# Fitting a minibinder to the Lj965 prophage protein

The surface covered by this binder, on the Lj965 prophage protein of Lactobacillus, has two neighbouring parts: a helical stretch rich in small and aliphatic side chains, and a region of strands and loops bearing aromatic rings. The 71-residue minibinder meets them with two helices and a loop.

Target sequence: MYSLKISGTVLNPAPQTMQVAIQDIDAKATRDAQGLLHRDRVATKRKINLSFGALTVSECARILASVKAEFFNVEYLDPETGQNKSGTFYVGDRTAPVYSFVDSVPVWKGLSFDLIEQ

Starting binder: NNHFYGKRALKLSEKDIRKFYAYIKSPKVSAKQLKELLESLELIQHHYGSDRAVRFFIRLTREEIARKERQ

A model of the two together, with the target as the first chain:
Amino acid sequence: MYSLKISGTVLNPAPQTMQVAIQDIDAKATRDAQGLLHRDRVATKRKINLSFGALTVSECARILASVKAEFFNVEYLDPETGQNKSGTFYVGDRTAPVYSFVDSVPVWKGLSFDLIEQ
Amino acid sequence: NNHFYGKRALKLSEKDIRKFYAYIKSPKVSAKQLKELLESLELIQHHYGSDRAVRFFIRLTREEIARKERQ
């Protein structure tokens, strides 16, 4: 049950998998002589990995068009709070899709990308 | 880490390359369907970068659209 909106529009088709990572950003992280970790945290950011099943040509185009802008709004279910959150994101790491056929219909398989909070 | 997956490269399956070409050249595939394919290829190029195969199929698809619209 993946509730994901990009720029106010529900992403369709829904991702096959959606994984939200919560990432702390430290200016400095060191260990002292006793092995105790000291952290100088400056921010906490979300990274959302999306993976899709087989997509028609038009579905793939629609998804990729929705994230073409450098930055865009994303509304998502936040696992830390269990509630929907929104923020400004950009596309990060990507896995290239493979063109294929299912029952003689051309499809894109393996579309995957990260959304990284600004 | 070094993460190989961050490299921008689009790859087409070798087993499907012939099917891709046949689809583009098929008299049964309309100019509208080819325009949809072209849009997906251009967006894939934008997000994932280009390789020789992607550039070839974009050009081939554009040429075939033009040919079909002259009919």

All structures and binding outcomes here are computed predictions, with no experimental measurement behind them. Each candidate is made from the reference, the best design so far, and replaces it only by ranking higher.

## 1. Lys19→Ala

Problem: Does Lys19→Ala leave binding unchanged?

Solution: Yes, predicted binding is about the same. In the binder's first helix, alanine touches target Phe101 as lysine does, and binder Tyr23 also reaches that ring. The lysine's charge seems dispensable, but a tie leaves the reference in place.

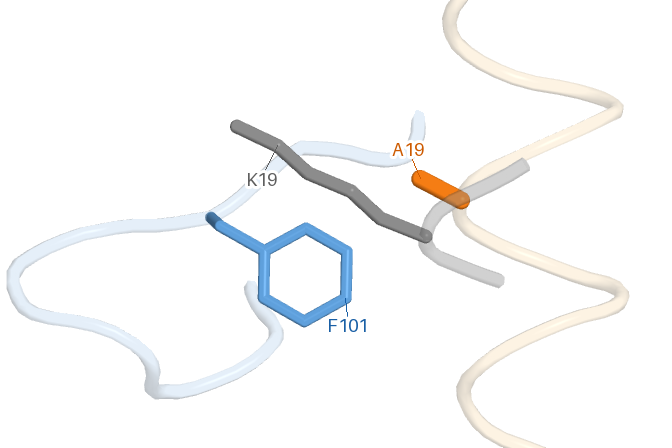
Lys19→Ala beside target Phe101, with the old side chain gray, the new one orange and the target's residues blue. These views use one predicted model apiece and draw its polar contacts as dashes; the text counts only contacts that most of the models share.

## 2. Phe20→Thr + Leu37→Lys

Problem: Following Phe20→Thr + Leu37→Lys, how does the binder compare with the reference?

Solution: It is predicted to bind far worse. In the reference, Phe20 rests against target Tyr99 and Leu37 against target Val57; the candidate cannot be placed reliably. Making two hydrophobic contacts polar is a plausible cause, though their shares cannot be separated.

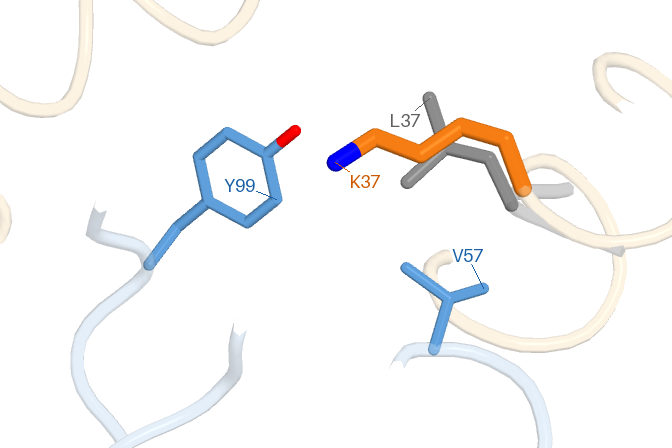
Leu37→Lys laid onto the reference pose, with target Val57 and Tyr99.

## 3. Phe20→Asp

Problem: Can Phe20→Asp be regarded as beneficial for engaging the target?

Solution: No, it is predicted to be detrimental. No dependable binding arrangement emerges. A short, charged carboxylate probably cannot replace the nonpolar surface that phenylalanine offers target Tyr99.

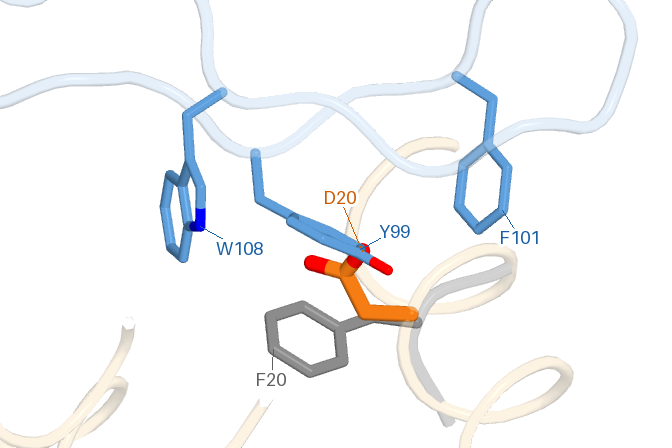
Phe20→Asp laid onto the reference pose, with target Tyr99, Phe101 and Trp108.

## 4. Arg8→Gln + Ile44→Phe

Problem: Could you say whether Arg8→Gln + Ile44→Phe is favourable for binding?

Solution: The prediction is neutral. Unlike arginine, Gln8 in the binder's loop hydrogen-bonds to the target backbone at Arg94 and Ala96. Binder Phe44 keeps isoleucine's contacts with target Pro97 and Trp108 and adds Ala96. Extra contacts need not mean a better design.

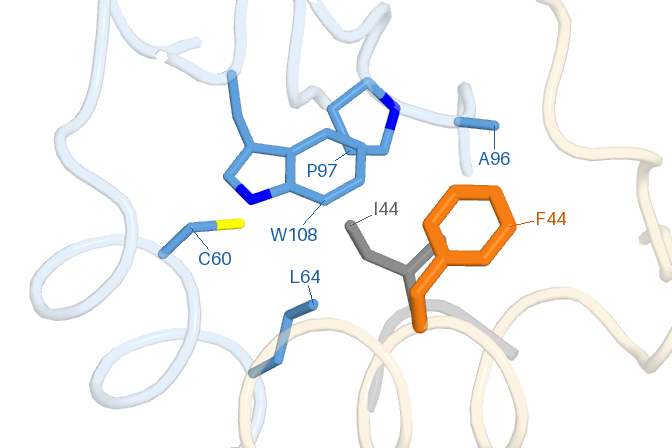
Ile44→Phe among target Cys60, Leu64, Ala96, Pro97 and Trp108.

## 5. Leu41→Phe

Problem: Does Leu41→Phe leave binding unchanged?

Solution: Yes, modelled binding holds steady. This second-helix position trades target Trp108 for Tyr99, while binder Ser40 loses touch with target Ala61. One aromatic partner may roughly compensate for the other.

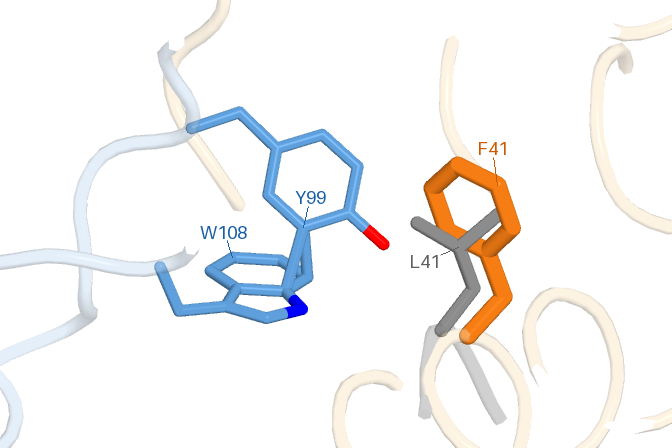
Leu41→Phe with target Tyr99 and Trp108.

## 6. Leu10→Gln

Problem: After Leu10→Gln, how does binding compare with the reference?

Solution: It is predicted to be comparable. Leucine lies against target Trp108, whereas glutamine only grazes Thr95 and Ala96. A new contact between binder Tyr23 and target Phe101 may offset the loss.

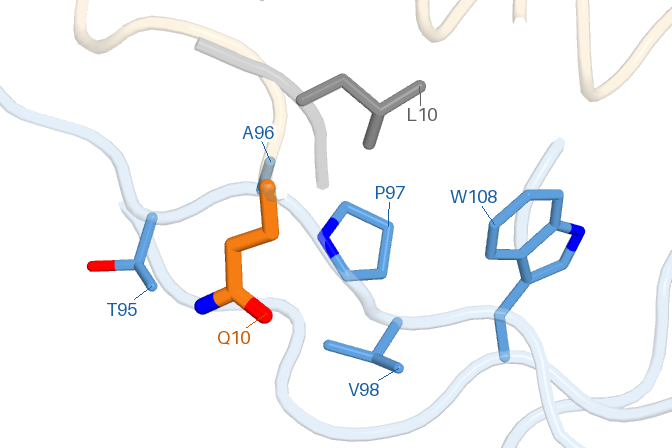
Leu10→Gln near target Thr95, Ala96, Pro97, Val98 and Trp108.

## 7. Tyr48→Phe

Problem: Can Tyr48→Phe be considered beneficial?

Solution: Yes, predicted binding improves, and this candidate becomes the reference. The second-helix ring keeps its contacts with target Arg94, Thr95, Ala96, Pro97 and Leu111 and now reaches Leu64. Without its hydroxyl, it probably settles more comfortably into this largely nonpolar pocket.

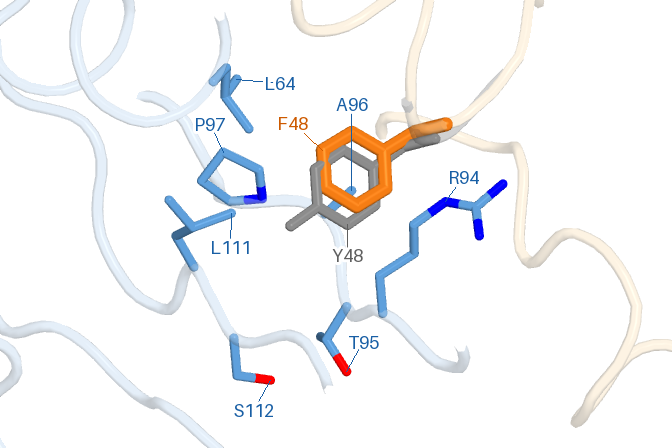
Tyr48→Phe among target Leu64, Arg94, Thr95, Ala96, Pro97 and Leu111.

## 8. Phe20→Tyr

Problem: Would you call Phe20→Tyr a favourable edit?

Solution: No, it is predicted to be unfavourable. In the new reference, Phe20 touches target Tyr99 and Trp108, but tyrosine keeps only Tyr99. The added hydroxyl may prevent the ring from fitting against both.

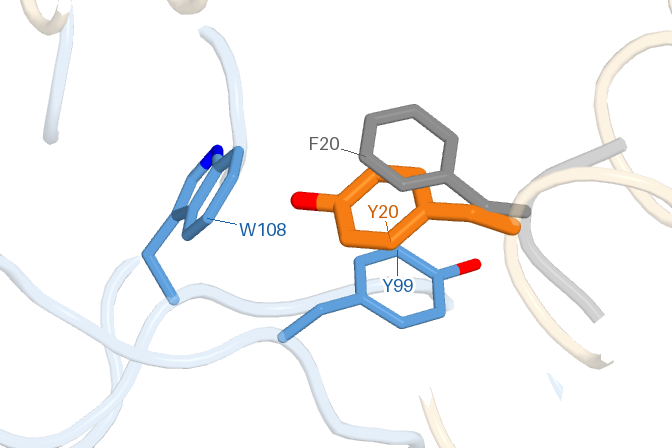
Phe20→Tyr with target Tyr99 and Trp108.

## 9. Phe20→Tyr + Leu43→Asp

Problem: Does Phe20→Tyr + Leu43→Asp leave binding unchanged?

Solution: No, predicted binding falls sharply, and the binder's placement becomes uncertain. Its Leu43 normally covers target Ala61, Leu64, Ala65 and Lys68. Since Phe20→Tyr alone costs less, putting a carboxylate on this mostly hydrophobic patch probably adds to the damage.

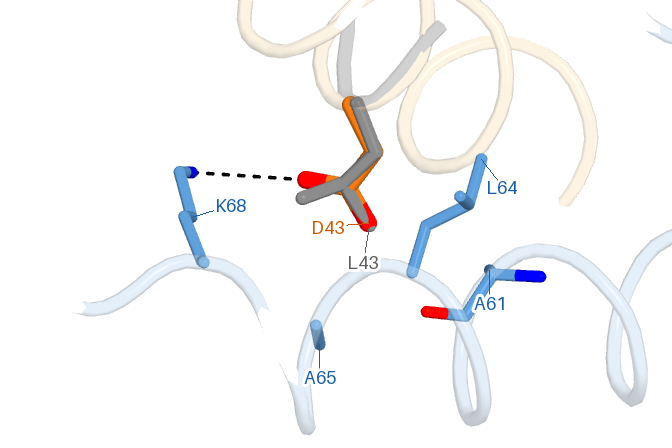
Leu43→Asp with target Ala61, Leu64, Ala65 and Lys68.

## 10. Phe4→Ala

Problem: Following Phe4→Ala, how does the binder compare with the reference?

Solution: It is expected to bind comparably. Neither side chain at this loop position makes lasting contact with the target, so the interface apparently has little to lose.

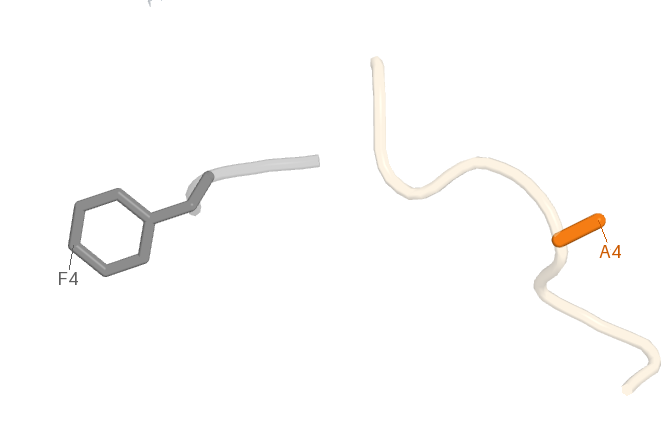
Phe4→Ala, with the old binder laid onto the new pose and no target residue near enough to draw.

## 11. Phe20→Trp + Ser40→Ile

Problem: Can Phe20→Trp + Ser40→Ile be regarded as beneficial?

Solution: No, it is predicted to be strongly detrimental. Binder Trp20 adds a hydrogen bond to target Tyr99. Binder Ile40 gives up serine's hydrogen bond to target Trp108 but touches Val57, Cys60, Ala61 and Trp108. Meanwhile, binder Leu37 and Leu41 lose target Val57 and Trp108, respectively. The new bulk may displace these neighbours, though neither edit can be blamed alone.

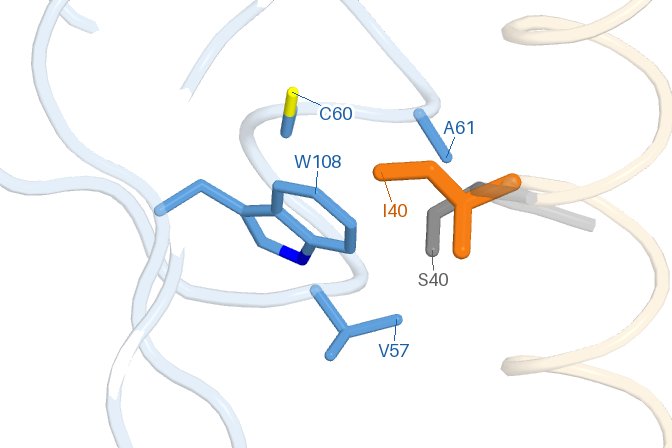
Ser40→Ile with target Val57, Cys60, Ala61 and Trp108.

## 12. Leu10→Ile + Phe48→Tyr

Problem: Could you say whether Leu10→Ile + Phe48→Tyr is favourable?

Solution: It is unfavourable in the prediction. Binder Ile10 still touches target Trp108, although binder Phe20 no longer does. The restored Tyr48 hydrogen-bonds to the backbone of target Thr95 but loses Leu64. Together with candidate 7, this suggests the hydroxyl explains at least part of the decline.

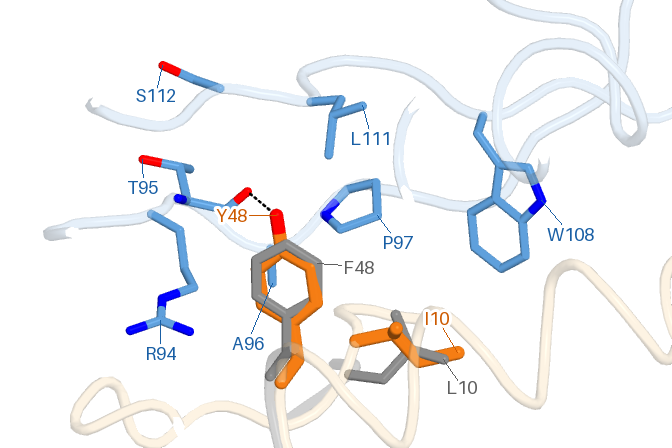
Leu10→Ile + Phe48→Tyr with target Arg94, Thr95, Ala96, Pro97, Trp108 and Leu111.

## 13. Leu43→Phe

Problem: Does Leu43→Phe leave binding as it is?

Solution: No, computed binding drops steeply, with no trustworthy fit to the target. Leucine's seat on target Ala61, Leu64, Ala65 and Lys68 seems to demand a particular shape as well as hydrophobicity, since a broad ring fares badly too.

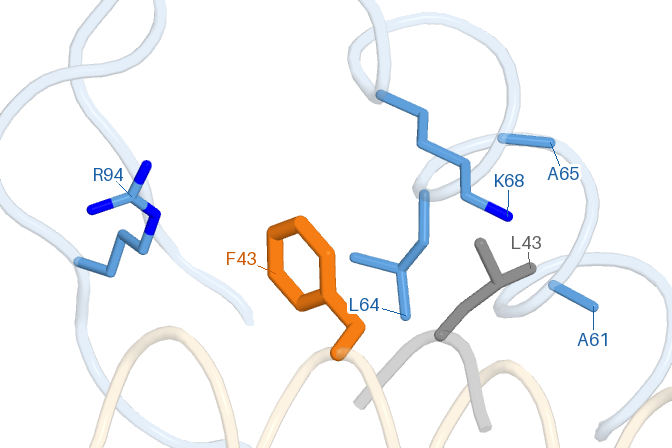
Leu43→Phe with target Ala61, Leu64, Ala65, Lys68 and Arg94.

## 14. Leu12→Gly + Phe20→Met

Problem: After Leu12→Gly + Phe20→Met, how does the binder compare with the reference?

Solution: It is predicted to bind far better, and both edits are carried forward. Met20 touches target Tyr99 and Phe101, where phenylalanine touches Tyr99 and Trp108. Gly12, like leucine, only brushes the target. However, binder Lys11 now forms a backbone-to-backbone hydrogen bond with target Tyr99, which binder Leu10 and Asp16 also reach. Glycine may let the loop approach while flexible methionine adapts to the rings, but neither effect is isolated.

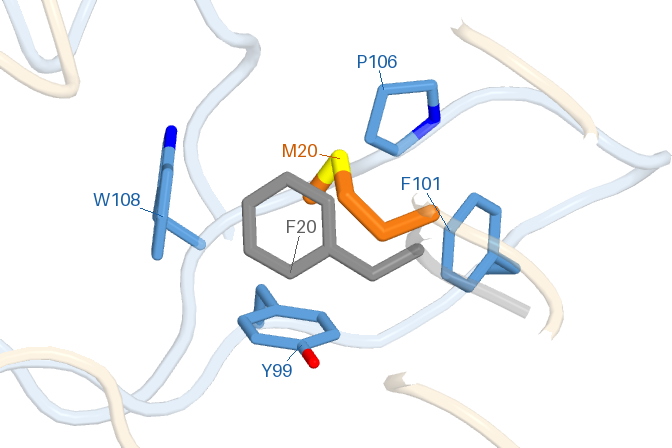
Phe20→Met with target Tyr99, Phe101, Pro106 and Trp108.

## 15. Lys11→Asn + Lys19→Val

Problem: Can Lys11→Asn + Lys19→Val be considered beneficial?

Solution: No, it is predicted to be detrimental. Binder Asn11 loses the backbone bond to target Tyr99 and most of the contact with Val98. Binder Val19 retains target Phe101, and contacts shift elsewhere. A loosened loop could be responsible, as could valine's poor suitability for helices.

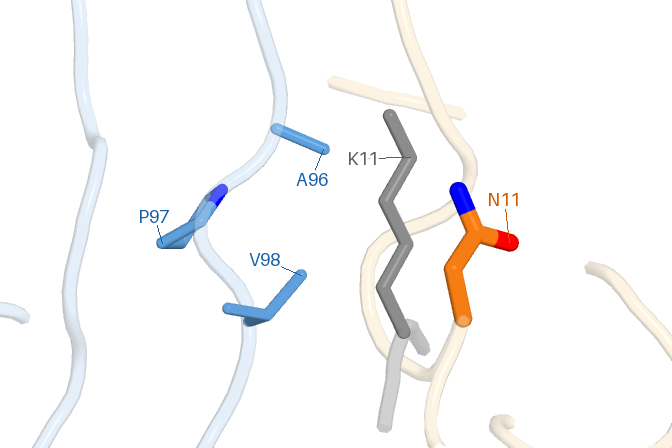
Lys11→Asn with target Ala96, Pro97 and Val98.

## 16. Lys19→Leu + Met20→Leu

Problem: Would you call Lys19→Leu + Met20→Leu favourable?

Solution: No, modelled binding weakens. Binder Leu19 keeps target Phe101, but binder Leu20 reaches only target Tyr99. Binder Leu10 and Asp16 also lose target Tyr99 and Phe101, respectively. Branched leucine may lack methionine's reach, although the pairing leaves the cause open.

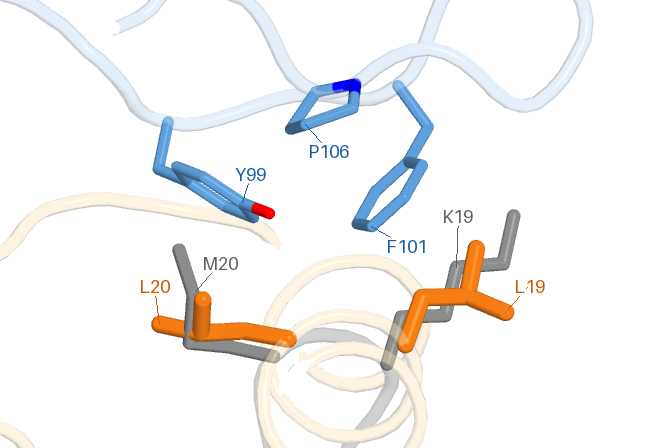
Lys19→Leu + Met20→Leu with target Tyr99, Phe101 and Pro106.

## 17. Ser40→Leu

Problem: Does Ser40→Leu leave binding unchanged?

Solution: No, predicted binding goes up, making this the reference. Serine touches only target Ala61, while leucine also covers Val57, Cys60 and Trp108, probably filling a hydrophobic hollow. Target Trp108 gains binder Met20 and loses binder Leu41. Isoleucine reaches the same hollow in candidate 11, so that result may reflect its different branching or the accompanying Trp20.

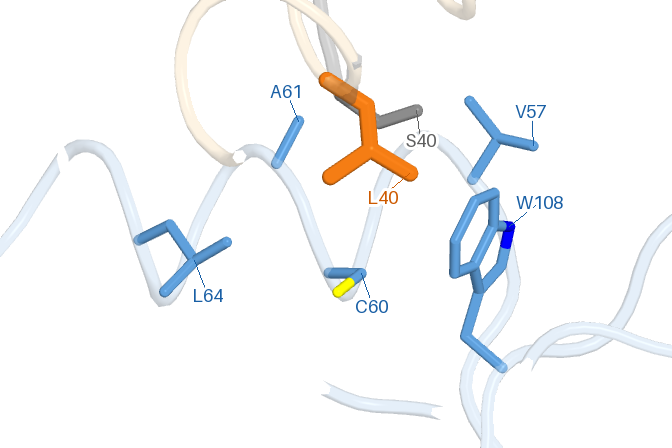
Ser40→Leu among target Val57, Cys60, Ala61, Leu64 and Trp108.

## 18. Lys19→Leu + His47→Gln

Problem: Following Lys19→Leu + His47→Gln, how does binding compare with the reference?

Solution: It is predicted to be comparable. Binder Leu19 maintains contact with target Phe101. In the second helix, Gln47 gives up histidine's packing and its hydrogen bond to the backbone of target Leu64, but bonds to the backbone of Val67 and adds a bond to Arg94. These polar contacts may balance the losses.

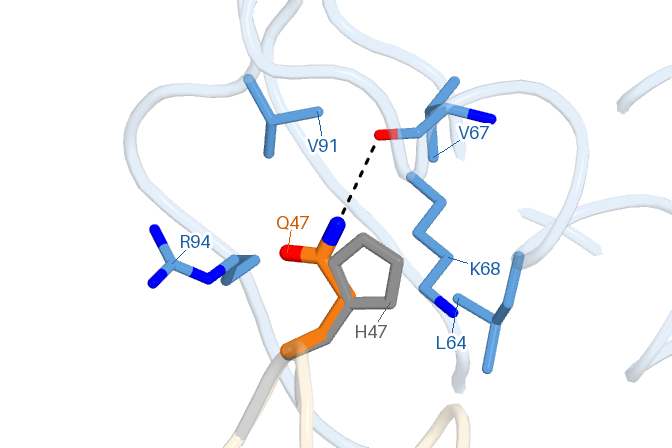
His47→Gln with target Leu64, Val67, Lys68, Val91 and Arg94.

## 19. Leu10→Ile + Met20→Leu

Problem: Can Leu10→Ile + Met20→Leu be regarded as beneficial?

Solution: No, it is predicted to be detrimental. Binder position 10 lets go of target Tyr99 and Trp108, while position 20 keeps Tyr99 but loses Phe101 and Trp108. The echo of candidate 16 casts suspicion on Leu20 without isolating it.

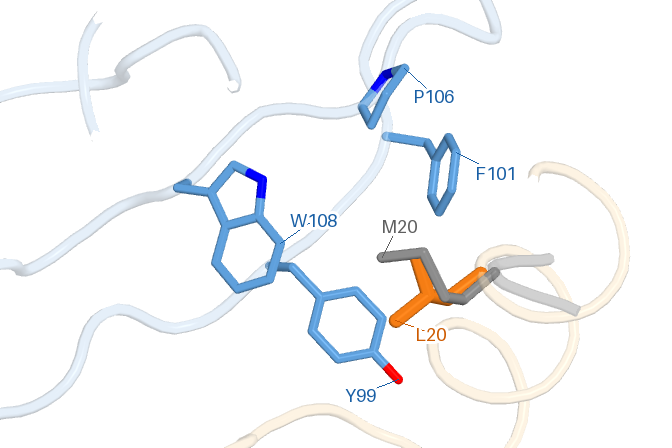
Met20→Leu with target Tyr99, Phe101, Pro106 and Trp108.

## What this target wants from a binder

The best design is candidate 17, carrying Leu12→Gly + Phe20→Met + Ser40→Leu + Tyr48→Phe. It is predicted to bind far better than the start, with a confidently modelled interface.

Final binder: NNHFYGKRALKGSEKDIRKMYAYIKSPKVSAKQLKELLELLELIQHHFGSDRAVRFFIRLTREEIARKERQ

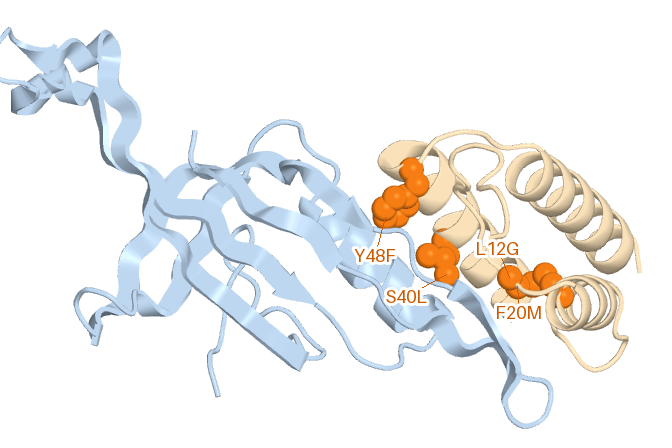
The final complex, with the target pale blue, the binder pale orange and side chains that differ from the start as orange spheres.

Along the binder's second helix, the predictions favour closely fitted nonpolar side chains: Leu40 between target Val57 and Trp108, Leu43 over target Ala61 and Ala65, and Phe48 between target Leu64 and Pro97. Position 47 appears to accept either histidine or glutamine for hydrogen bonding.

At target Tyr99, Phe101 and Trp108, they favour a flexible Met20 paired with Gly12 in the binder, whose loop contributes Leu10 packing and a backbone hydrogen bond from Lys11. Binder positions 4, 19 and 41 allow some variation.

The predictions argue against aspartate or tyrosine at binder position 20, phenylalanine at 43 and tyrosine at 48. Paired edits also cast doubt on threonine, tryptophan or leucine at 20 and on a charge at 37 or 43.